Designing a nanobody against a YgiT-type zinc finger protein

The surface that this nanobody covers on the YgiT-type zinc finger protein of Xaviernesmea rhizosphaerae is made of the N-terminal tail, a nearby helix, and a strand that runs into a loop bearing proline and tryptophan. Much of it is hydrophobic, with glutamates on both the helix and the strand. All structures and outcomes here are computed predictions, and none has been measured.

The target sequence is: MLAKAPRLSTANEFGALIRVRCHGCRTRRHYRPLDLIAVFDNIPVLDLAPRFRCQKCSSAEFVQAEIWLPWPNEWPGLEIRELVRVDTVRRPVWKDVKV

The starting nanobody, of 126 residues, is: QVQLQESGGGLVQAGGSLRLSCAASGNTFSININGWYRQAPGKERELVASISSDGSTNYADSVKGRFTISRDNAKNTVYLQMNSLKPEDTAVYYCAALVEVRDGSGRPVAKQFLYWGQGTQVTVSS

Predicted complex (target, then binder):
């Protein structure tokens, strides 16, 4: 069987979280997979990294995303970045025409 | 590369039990999560149970209390004990493994791959 890149839905099925971290700055955030699906659709977890910027270095170069299931002793007090809402904005596109 | 081989499927009467096994083999790697999925004819594949390397488990509501997932870390083998089987449990059962890959310098990377077994048929007669 050939390996496949797991998607955000894979992480949700396993009851896991998504860990997004910067290796250079050692910053990290944890997300629920369903929240990320609401933002980005059901993409491969590998494709998440370009969507994020490290708050310290303002770069995606060292950003990594992975499926992470906390150990039982890691769940108490775990901080999760929770989606509040996804806003829709109007983005006009114009072209010039001669009449 | 990782190979997953399921065994233990077959025909069983309703109310009976089966124990599925899935042995992992291949080059050096870390398995983060094992899962069992099933697919009945005409239905989408669904997760039945999952277990992390530390033993944390998750179950579909339809199998809670009847199925138990477990893992023998020394054998790289995951099991699904299926009790009180119903005709609705009839499906091909697939083993899955979420594997962590390291880069060329040996650092763990956020590159994970999902491997699948070949599937084993479970048929529950009424």
């Amino acid at each position: 069987m050939l390996a496949k890149a797991p998607r955000l839905s894979t992480a949700n099925e396993f009851g896991a979280l998504i860990r997004v971290r910067c290796h250079g700055c050692r910053t990290r955030r944890h997300y629920r997979p369903l929240d990320l699906i609401a933002v980005f659709d059901n993409i491969p977890v590998l494709d998440l990294a370009p969507r994020f910027r490290c708050q310290k270095c303002s770069s995606a170069e060292f950003v990594q995303a992975e499926i992470w299931l906390p150990w039982p002793n890691e769940w108490p007090g775990l901080e999760i970045r929770e989606l509040v809402r996804v806003d829709t904005v109007r983005r006009p596109v114009w072209k010039d025409v001669k009449v | 590369q990782v190979q997953l081989q399921e065994s233990g499927g077959g025909l069983v009467q309703a109310g009976g039990s089966l124990r599925l096994s899935c042995a992992a083999s291949g080059n050096t790697f870390s398995i983060n999560i094992n899962g069992w999925y099933r697919q009945a004819p005409g239905k989408e594949r669904e997760l039945v149970a999952s277990i992390s390397s530390d033993g944390s488990t998750n179950y579909a509501d339809s199998v809670k209390g009847r199925f138990t997932i477990s893992r023998d870390n020394a054998k790289n083998t995951v099991y699904l004990q299926m009790n009180s089987l119903k005709p609705e449990d009839t499906a091909v059962y697939y083993c899955a493994a979420l594997v962590e890959v390291r880069d060329g310098s040996g650092r763990p990377v956020a590159k994970q791959f999902l491997y699948w077994g070949q599937g084993t048929q479970v048929t529950v007669s009424s």

Residues are numbered sequentially along each chain, without an antibody numbering scheme. At the start, the binder's framework residues Y37 and L47 meet the target helix around E13 and F14, while I33 of CDR1 touches target F14 and L69. CDR2 stretches from the helix to target W71, and CDR3 lies against the tail and the strand. Each round edits the template, meaning the best design so far, and is compared with it.

On a budget that allows only improvements in binding, does S to D at position 50 qualify? It doesn't; predicted binding goes down. The binder's S50, in CDR2, rests against target F14, and with aspartate the nanobody cannot be placed reliably. A likely reason is the cost of burying a charge beside a hydrophobic ring. Serine stays.

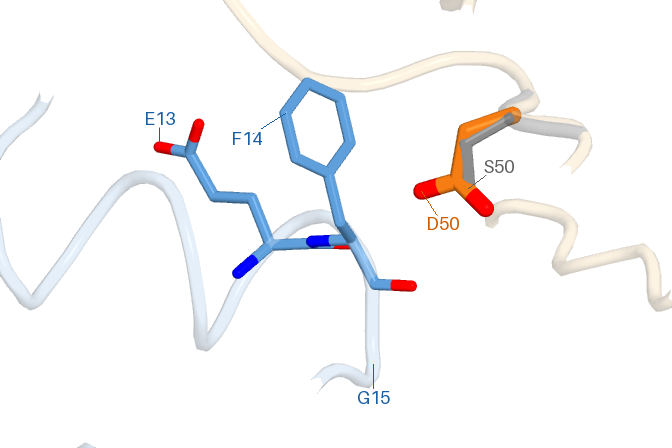
S to D at position 50 is overlaid on the earlier pose near target E13, F14 and G15, with the old side chain gray, the new one orange and target residues blue. Only one of the repeated predictions is pictured each time, with dashes for its possible hydrogen bonds; some don't hold up in repeat predictions, and the text doesn't count them.

What impact does Y to I at position 115 have on binding strength? Predicted strength is about the same. This CDR3 residue touches A3 in the target's tail as either tyrosine or isoleucine, which suggests that the contact does not need an aromatic ring. The template keeps tyrosine.

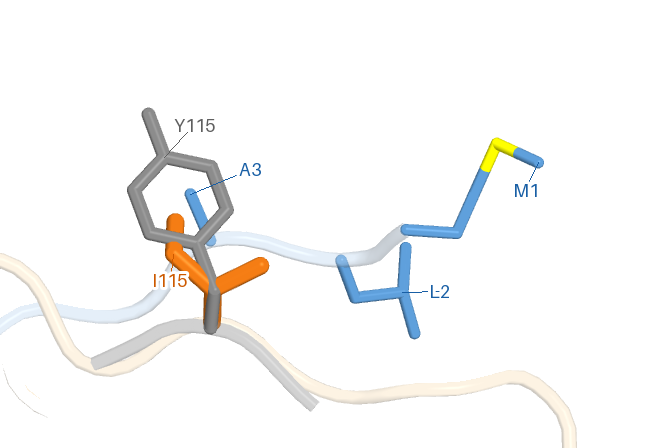
Y to I at position 115 is shown with target M1, L2 and A3.

Relative to the template, does S to L at position 50 with Y to F at position 115 give a tighter or a looser binder? Looser, by prediction. The original residues touch target F14 and A3 respectively, but the variant has no dependable pose. Leucine may crowd target F14, although the two edits cannot be judged separately. Neither is kept.

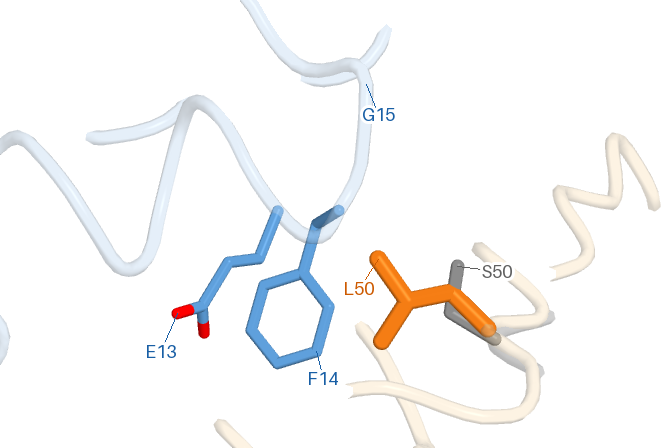
S to L at position 50 is overlaid on the earlier pose near target E13, F14 and G15.

Does L to F at position 98 weaken or strengthen binding? It weakens predicted binding. The binder's L98, in CDR3, nestles among target P6, F14 and I67, and with phenylalanine no convincing complex forms in the model. The larger, rigid ring probably fits this hydrophobic hollow poorly, and leucine remains.

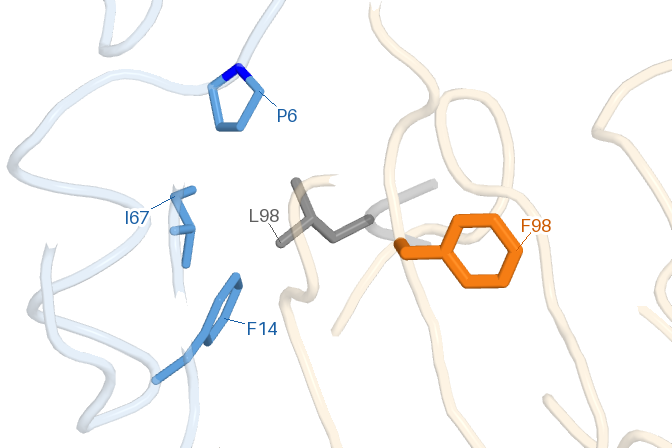
L to F at position 98 is shown with target P6, F14 and I67.

How would binding shift if the binder took on D to F at position 54? It is predicted to strengthen greatly. Aspartate at this CDR2 position touches only target W71, whereas phenylalanine lies against L69, P70, W71 and P72. Aromatic rings pair well with proline and tryptophan, so the gain plausibly comes from covering a nonpolar patch with a ring in place of a charge. This variant becomes the template.

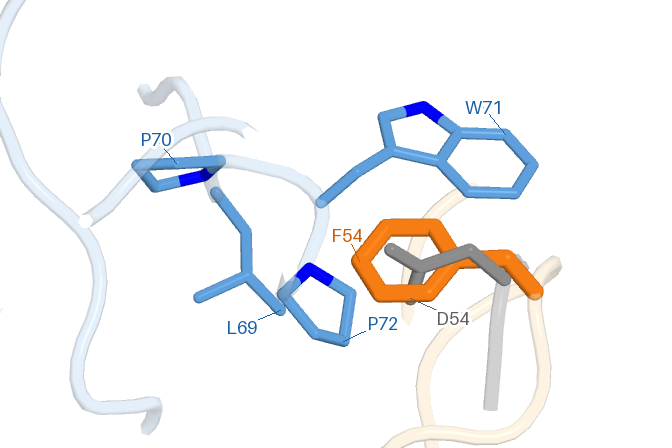
D to F at position 54 is shown with target L69, P70, W71 and P72.

If only improvements are worth paying for, does Y to K at position 115 qualify? It doesn't; computed binding falls steeply. Tyrosine leans on target A3, while the lysine variant cannot be positioned with confidence. Given that isoleucine is tolerated, the trouble may be a charge where the tail prefers a nonpolar surface. The edit is dropped.

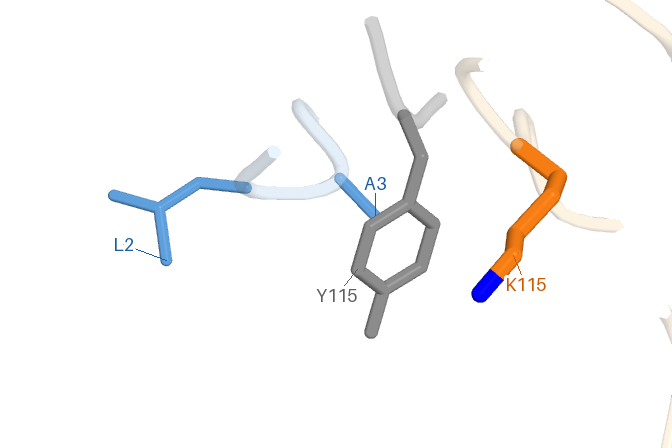
Y to K at position 115 is shown with target L2 and A3.

What does F to L at position 54 do to binding strength? Predicted strength decreases sharply. Leucine still reaches target W71 but gives up L69, P70 and P72. Hydrophobicity alone seems insufficient here, with the broad face of the ring needed to span the patch. Phenylalanine stays.

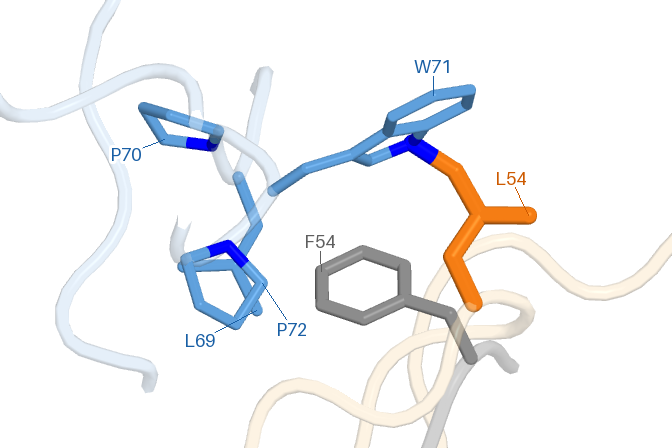
F to L at position 54 is shown with target L69, P70, W71 and P72.

Is a variant with F to L at position 54 and Y to F at position 115 tighter or looser than the template? Much looser, in the model. The template's contacts with target L69 through P72 and with A3 give way to an uncertain pose. The leucine edit is very costly alone and could explain the loss, and the edit at position 115 does not rescue it. Both are discarded.

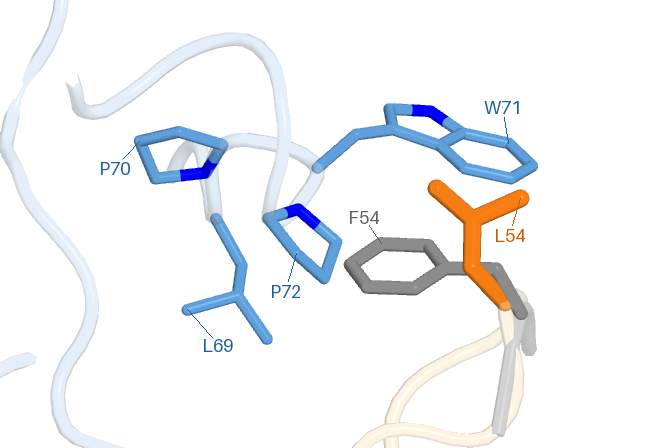
F to L at position 54 is overlaid on the earlier pose near target L69, P70, W71 and P72.

Does L to V at position 98 weaken or strengthen binding? It weakens modelled binding greatly. In this template leucine touches target P6 and I67, while the shorter valine touches F14 instead. Nearby contacts rearrange: binder F54 loses target L69, and binder L114 trades target F14 for P6. Binder S50 gains a hydrogen bond to the target's F14 backbone and binder S52 meets target L69, but these apparently cannot make up for the lost reach. Leucine is retained.

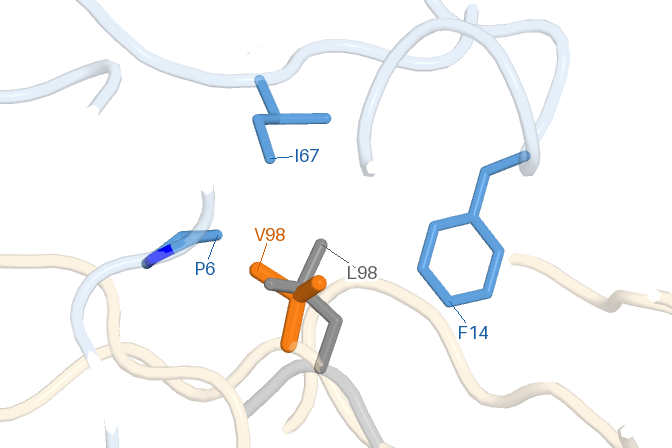
L to V at position 98 is shown with target P6, F14 and I67.

How would binding shift with V to T at position 109? It is expected to strengthen. Valine at this CDR3 position only grazes target Q64, and threonine only grazes E66, so the contacts do not explain the gain. A hydroxyl may simply suit this polar edge of the site. T109 enters the template.

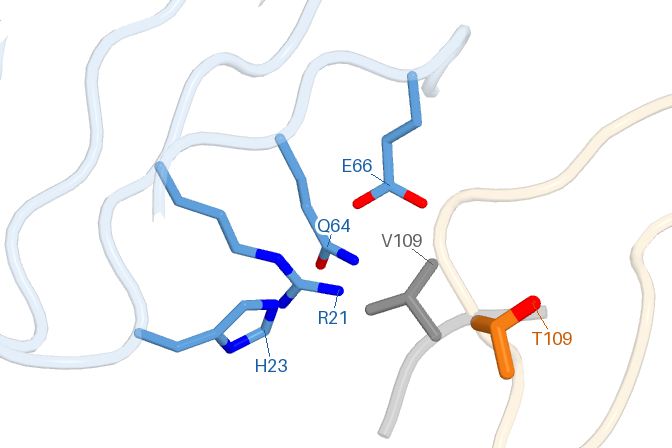
V to T at position 109 is shown with target R21, H23, Q64 and E66.

Does N to K at position 58 with E to Q at position 100 qualify for a budget reserved for better binders? It qualifies; predicted binding goes up. In CDR2, lysine keeps the hydrogen bond to the backbone of target E13 and adds contact with F14 and G15. In CDR3, glutamine replaces a negative charge close to target E66 with a hydrogen bond to it. Either edit or both could be responsible, and both are carried forward.

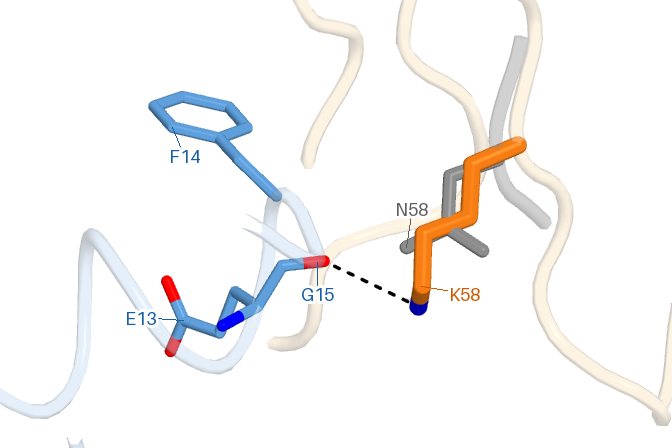
N to K at position 58 is shown with target E13, F14 and G15.

What is the impact of Q to Y at position 112? Computed binding strength decreases greatly. Like glutamine, tyrosine at this CDR3 position lies against target E66 and I67 and hydrogen bonds to the I67 backbone, and it also reaches P6. However, binder Q100 loses its hydrogen bond to target E66, so the bulky ring may disturb its neighbors. Glutamine stays.

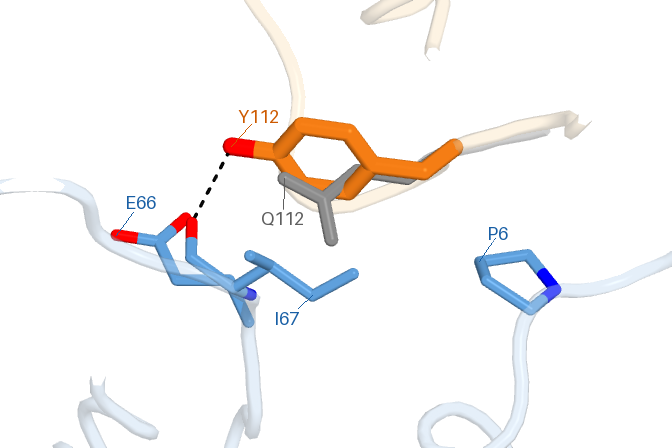
Q to Y at position 112 is shown with target P6, E66 and I67.

Does S to P at position 52 with F to L at position 113 make the binder tighter or looser? Neither; predicted affinity roughly matches the template. In CDR2, proline turns a glancing contact with target L69 into a firmer one, while binder F54 loses target P72. In CDR3, leucine brushes the target's tail as lightly as phenylalanine does. Small gains and losses may cancel, and the template is unchanged.

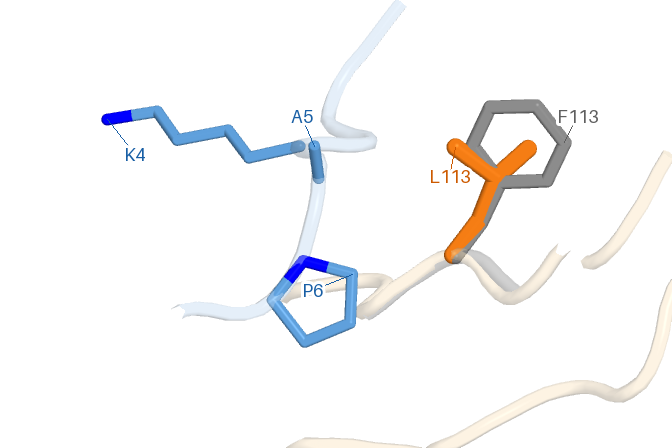
F to L at position 113 is shown with target K4, A5 and P6.

Does A to H at position 110 weaken or strengthen binding? Neither; it holds about steady in the model. Histidine keeps this CDR3 residue's contact with target Q64 and adds a hydrogen bond to it. That bond may do little more than replace bonds to water. Alanine remains.

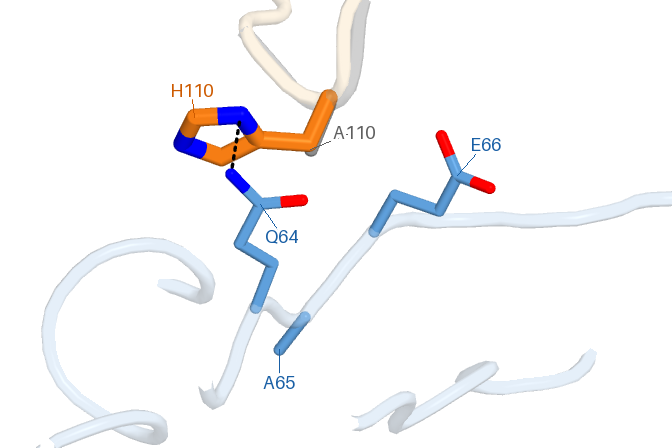
A to H at position 110 is shown with target Q64, A65 and E66.

How would binding respond to Q to L at position 112? It is predicted to weaken severely. Glutamine sits against target E66 and I67 and bonds to the I67 backbone, whereas the leucine variant finds no reliable placement. Leucine is similar in size but branched and nonpolar, so the slender, polar character of glutamine probably matters. The edit is not kept.

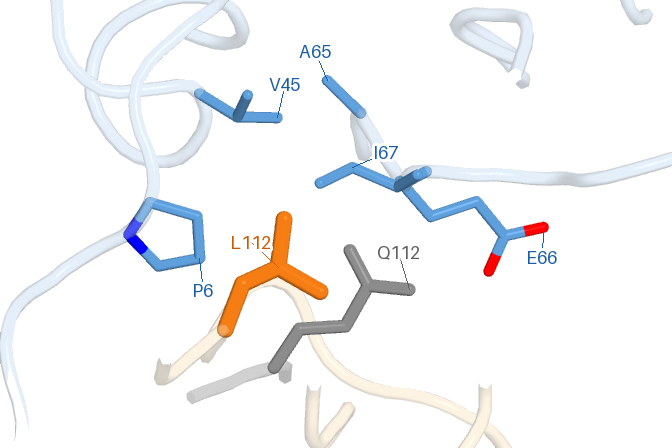
Q to L at position 112 is shown with target P6, V45, A65, E66 and I67.

With funds only for improved binders, does Q to P at position 112 with F to W at position 113 make the cut? It doesn't; predicted binding drops a long way. Proline touches target P6 but abandons E66 and I67, including the backbone hydrogen bond. Tryptophan settles against target A3, K4 and A5, where phenylalanine only skims the tail. The pose shifts, parting binder Q100 from its bond to target E66 and binder A110 from target Q64. More contact with the tail seems a poor trade for the strand, though neither edit is isolated. Both are dropped.

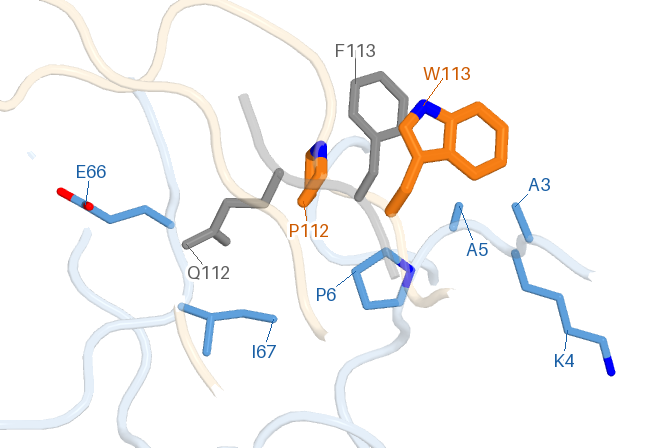
Q to P at position 112 and F to W at position 113 are shown with target A3, K4, A5, P6, E66 and I67.

What effect do S to K at position 52 and L to Y at position 98 have together? Modelled binding strength decreases sharply. Serine lightly touches target L69 and leucine fits among P6, F14 and I67, but the variant yields no trustworthy pose. Tyrosine may overfill the hollow, as phenylalanine appears to, although lysine could also contribute. The template takes neither.

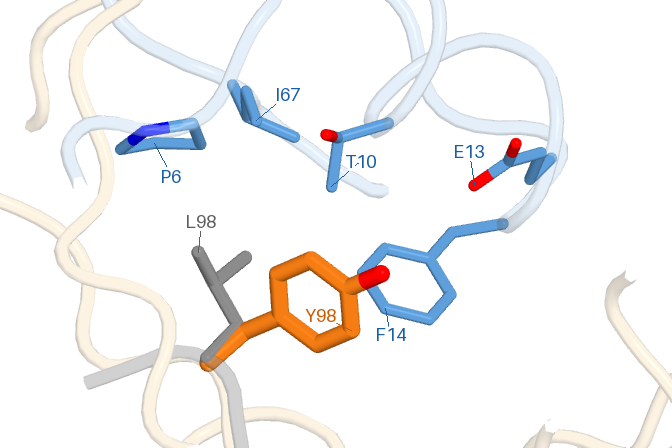
L to Y at position 98 is overlaid on the earlier pose near target P6, T10, E13, F14 and I67.

Compared with the template, is the variant with S to N at position 52 tighter or looser? Far looser, by prediction. Asparagine presses on target L69, which serine hardly reaches, and binder K58 loses contact with target G15. A polar amide against leucine may be unfavorable, but these modest changes do not account well for so large a loss. Serine stays.

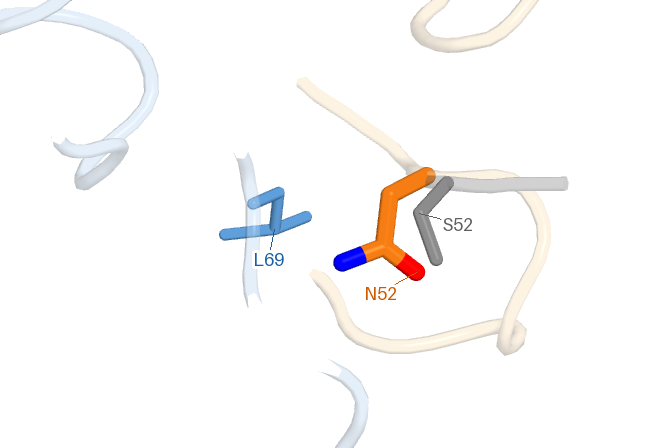
S to N at position 52 is shown with target L69.

Does F to G at position 54 with A to E at position 110 weaken or strengthen binding? It greatly weakens predicted binding. Glycine leaves only a faint touch on target W71 where the ring covers L69 through P72. Glutamate keeps the contact with target Q64 and adds a hydrogen bond, while binder K58 leaves target F14 and G15 and gains a bond to the N12 backbone. Earlier rounds make the missing ring the likelier cause, though this pair cannot establish it. Neither edit is adopted.

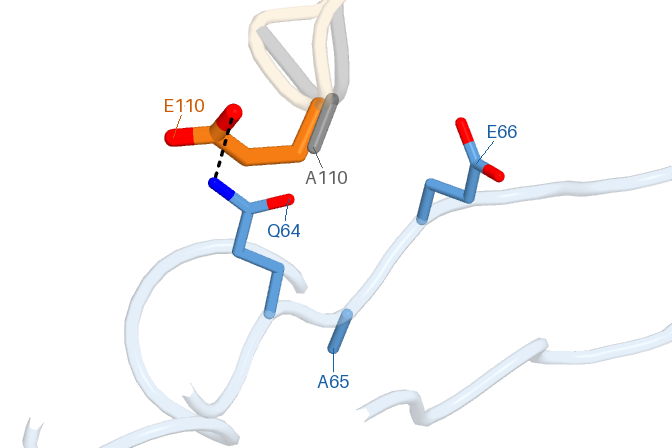
A to E at position 110 is shown with target Q64, A65 and E66.

The best design carries D to F at position 54, N to K at position 58, E to Q at position 100 and V to T at position 109. Its interface is modelled with confidence, and it is predicted to bind far better than the starting nanobody.

Its sequence is: QVQLQESGGGLVQAGGSLRLSCAASGNTFSININGWYRQAPGKERELVASISSFGSTKYADSVKGRFTISRDNAKNTVYLQMNSLKPEDTAVYYCAALVQVRDGSGRPTAKQFLYWGQGTQVTVSS

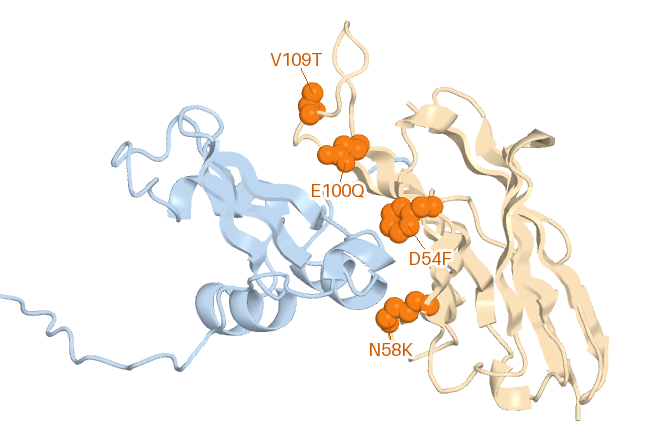
The final complex is shown with the target pale blue, the binder pale orange and the side chains that differ from the start as orange spheres.

The predictions favor a binder that covers this target's hydrophobic patches with side chains of matching shape. The clearest preference is for phenylalanine at position 54, spread over target L69 through P72, where aspartate and leucine fall far short. Position 98 favors leucine among target P6, F14 and I67, over both the smaller valine and the larger phenylalanine. Binder I33, Y37, L47 and L114 also surround target F14, though no round tests them.

Along the target's strand, the predictions favor neutral polar residues: glutamine at position 112, threonine at 109, and glutamine at 100, whose benefit is seen only together with lysine at 58 beside the helix. Small serines suit positions 50 and 52, and position 115 accepts tyrosine or isoleucine. The things to avoid are aspartate at 50, asparagine at 52, lysine at 115, and edits that disrupt the hydrogen bonds to target E66 and the I67 backbone, even when they add contact elsewhere.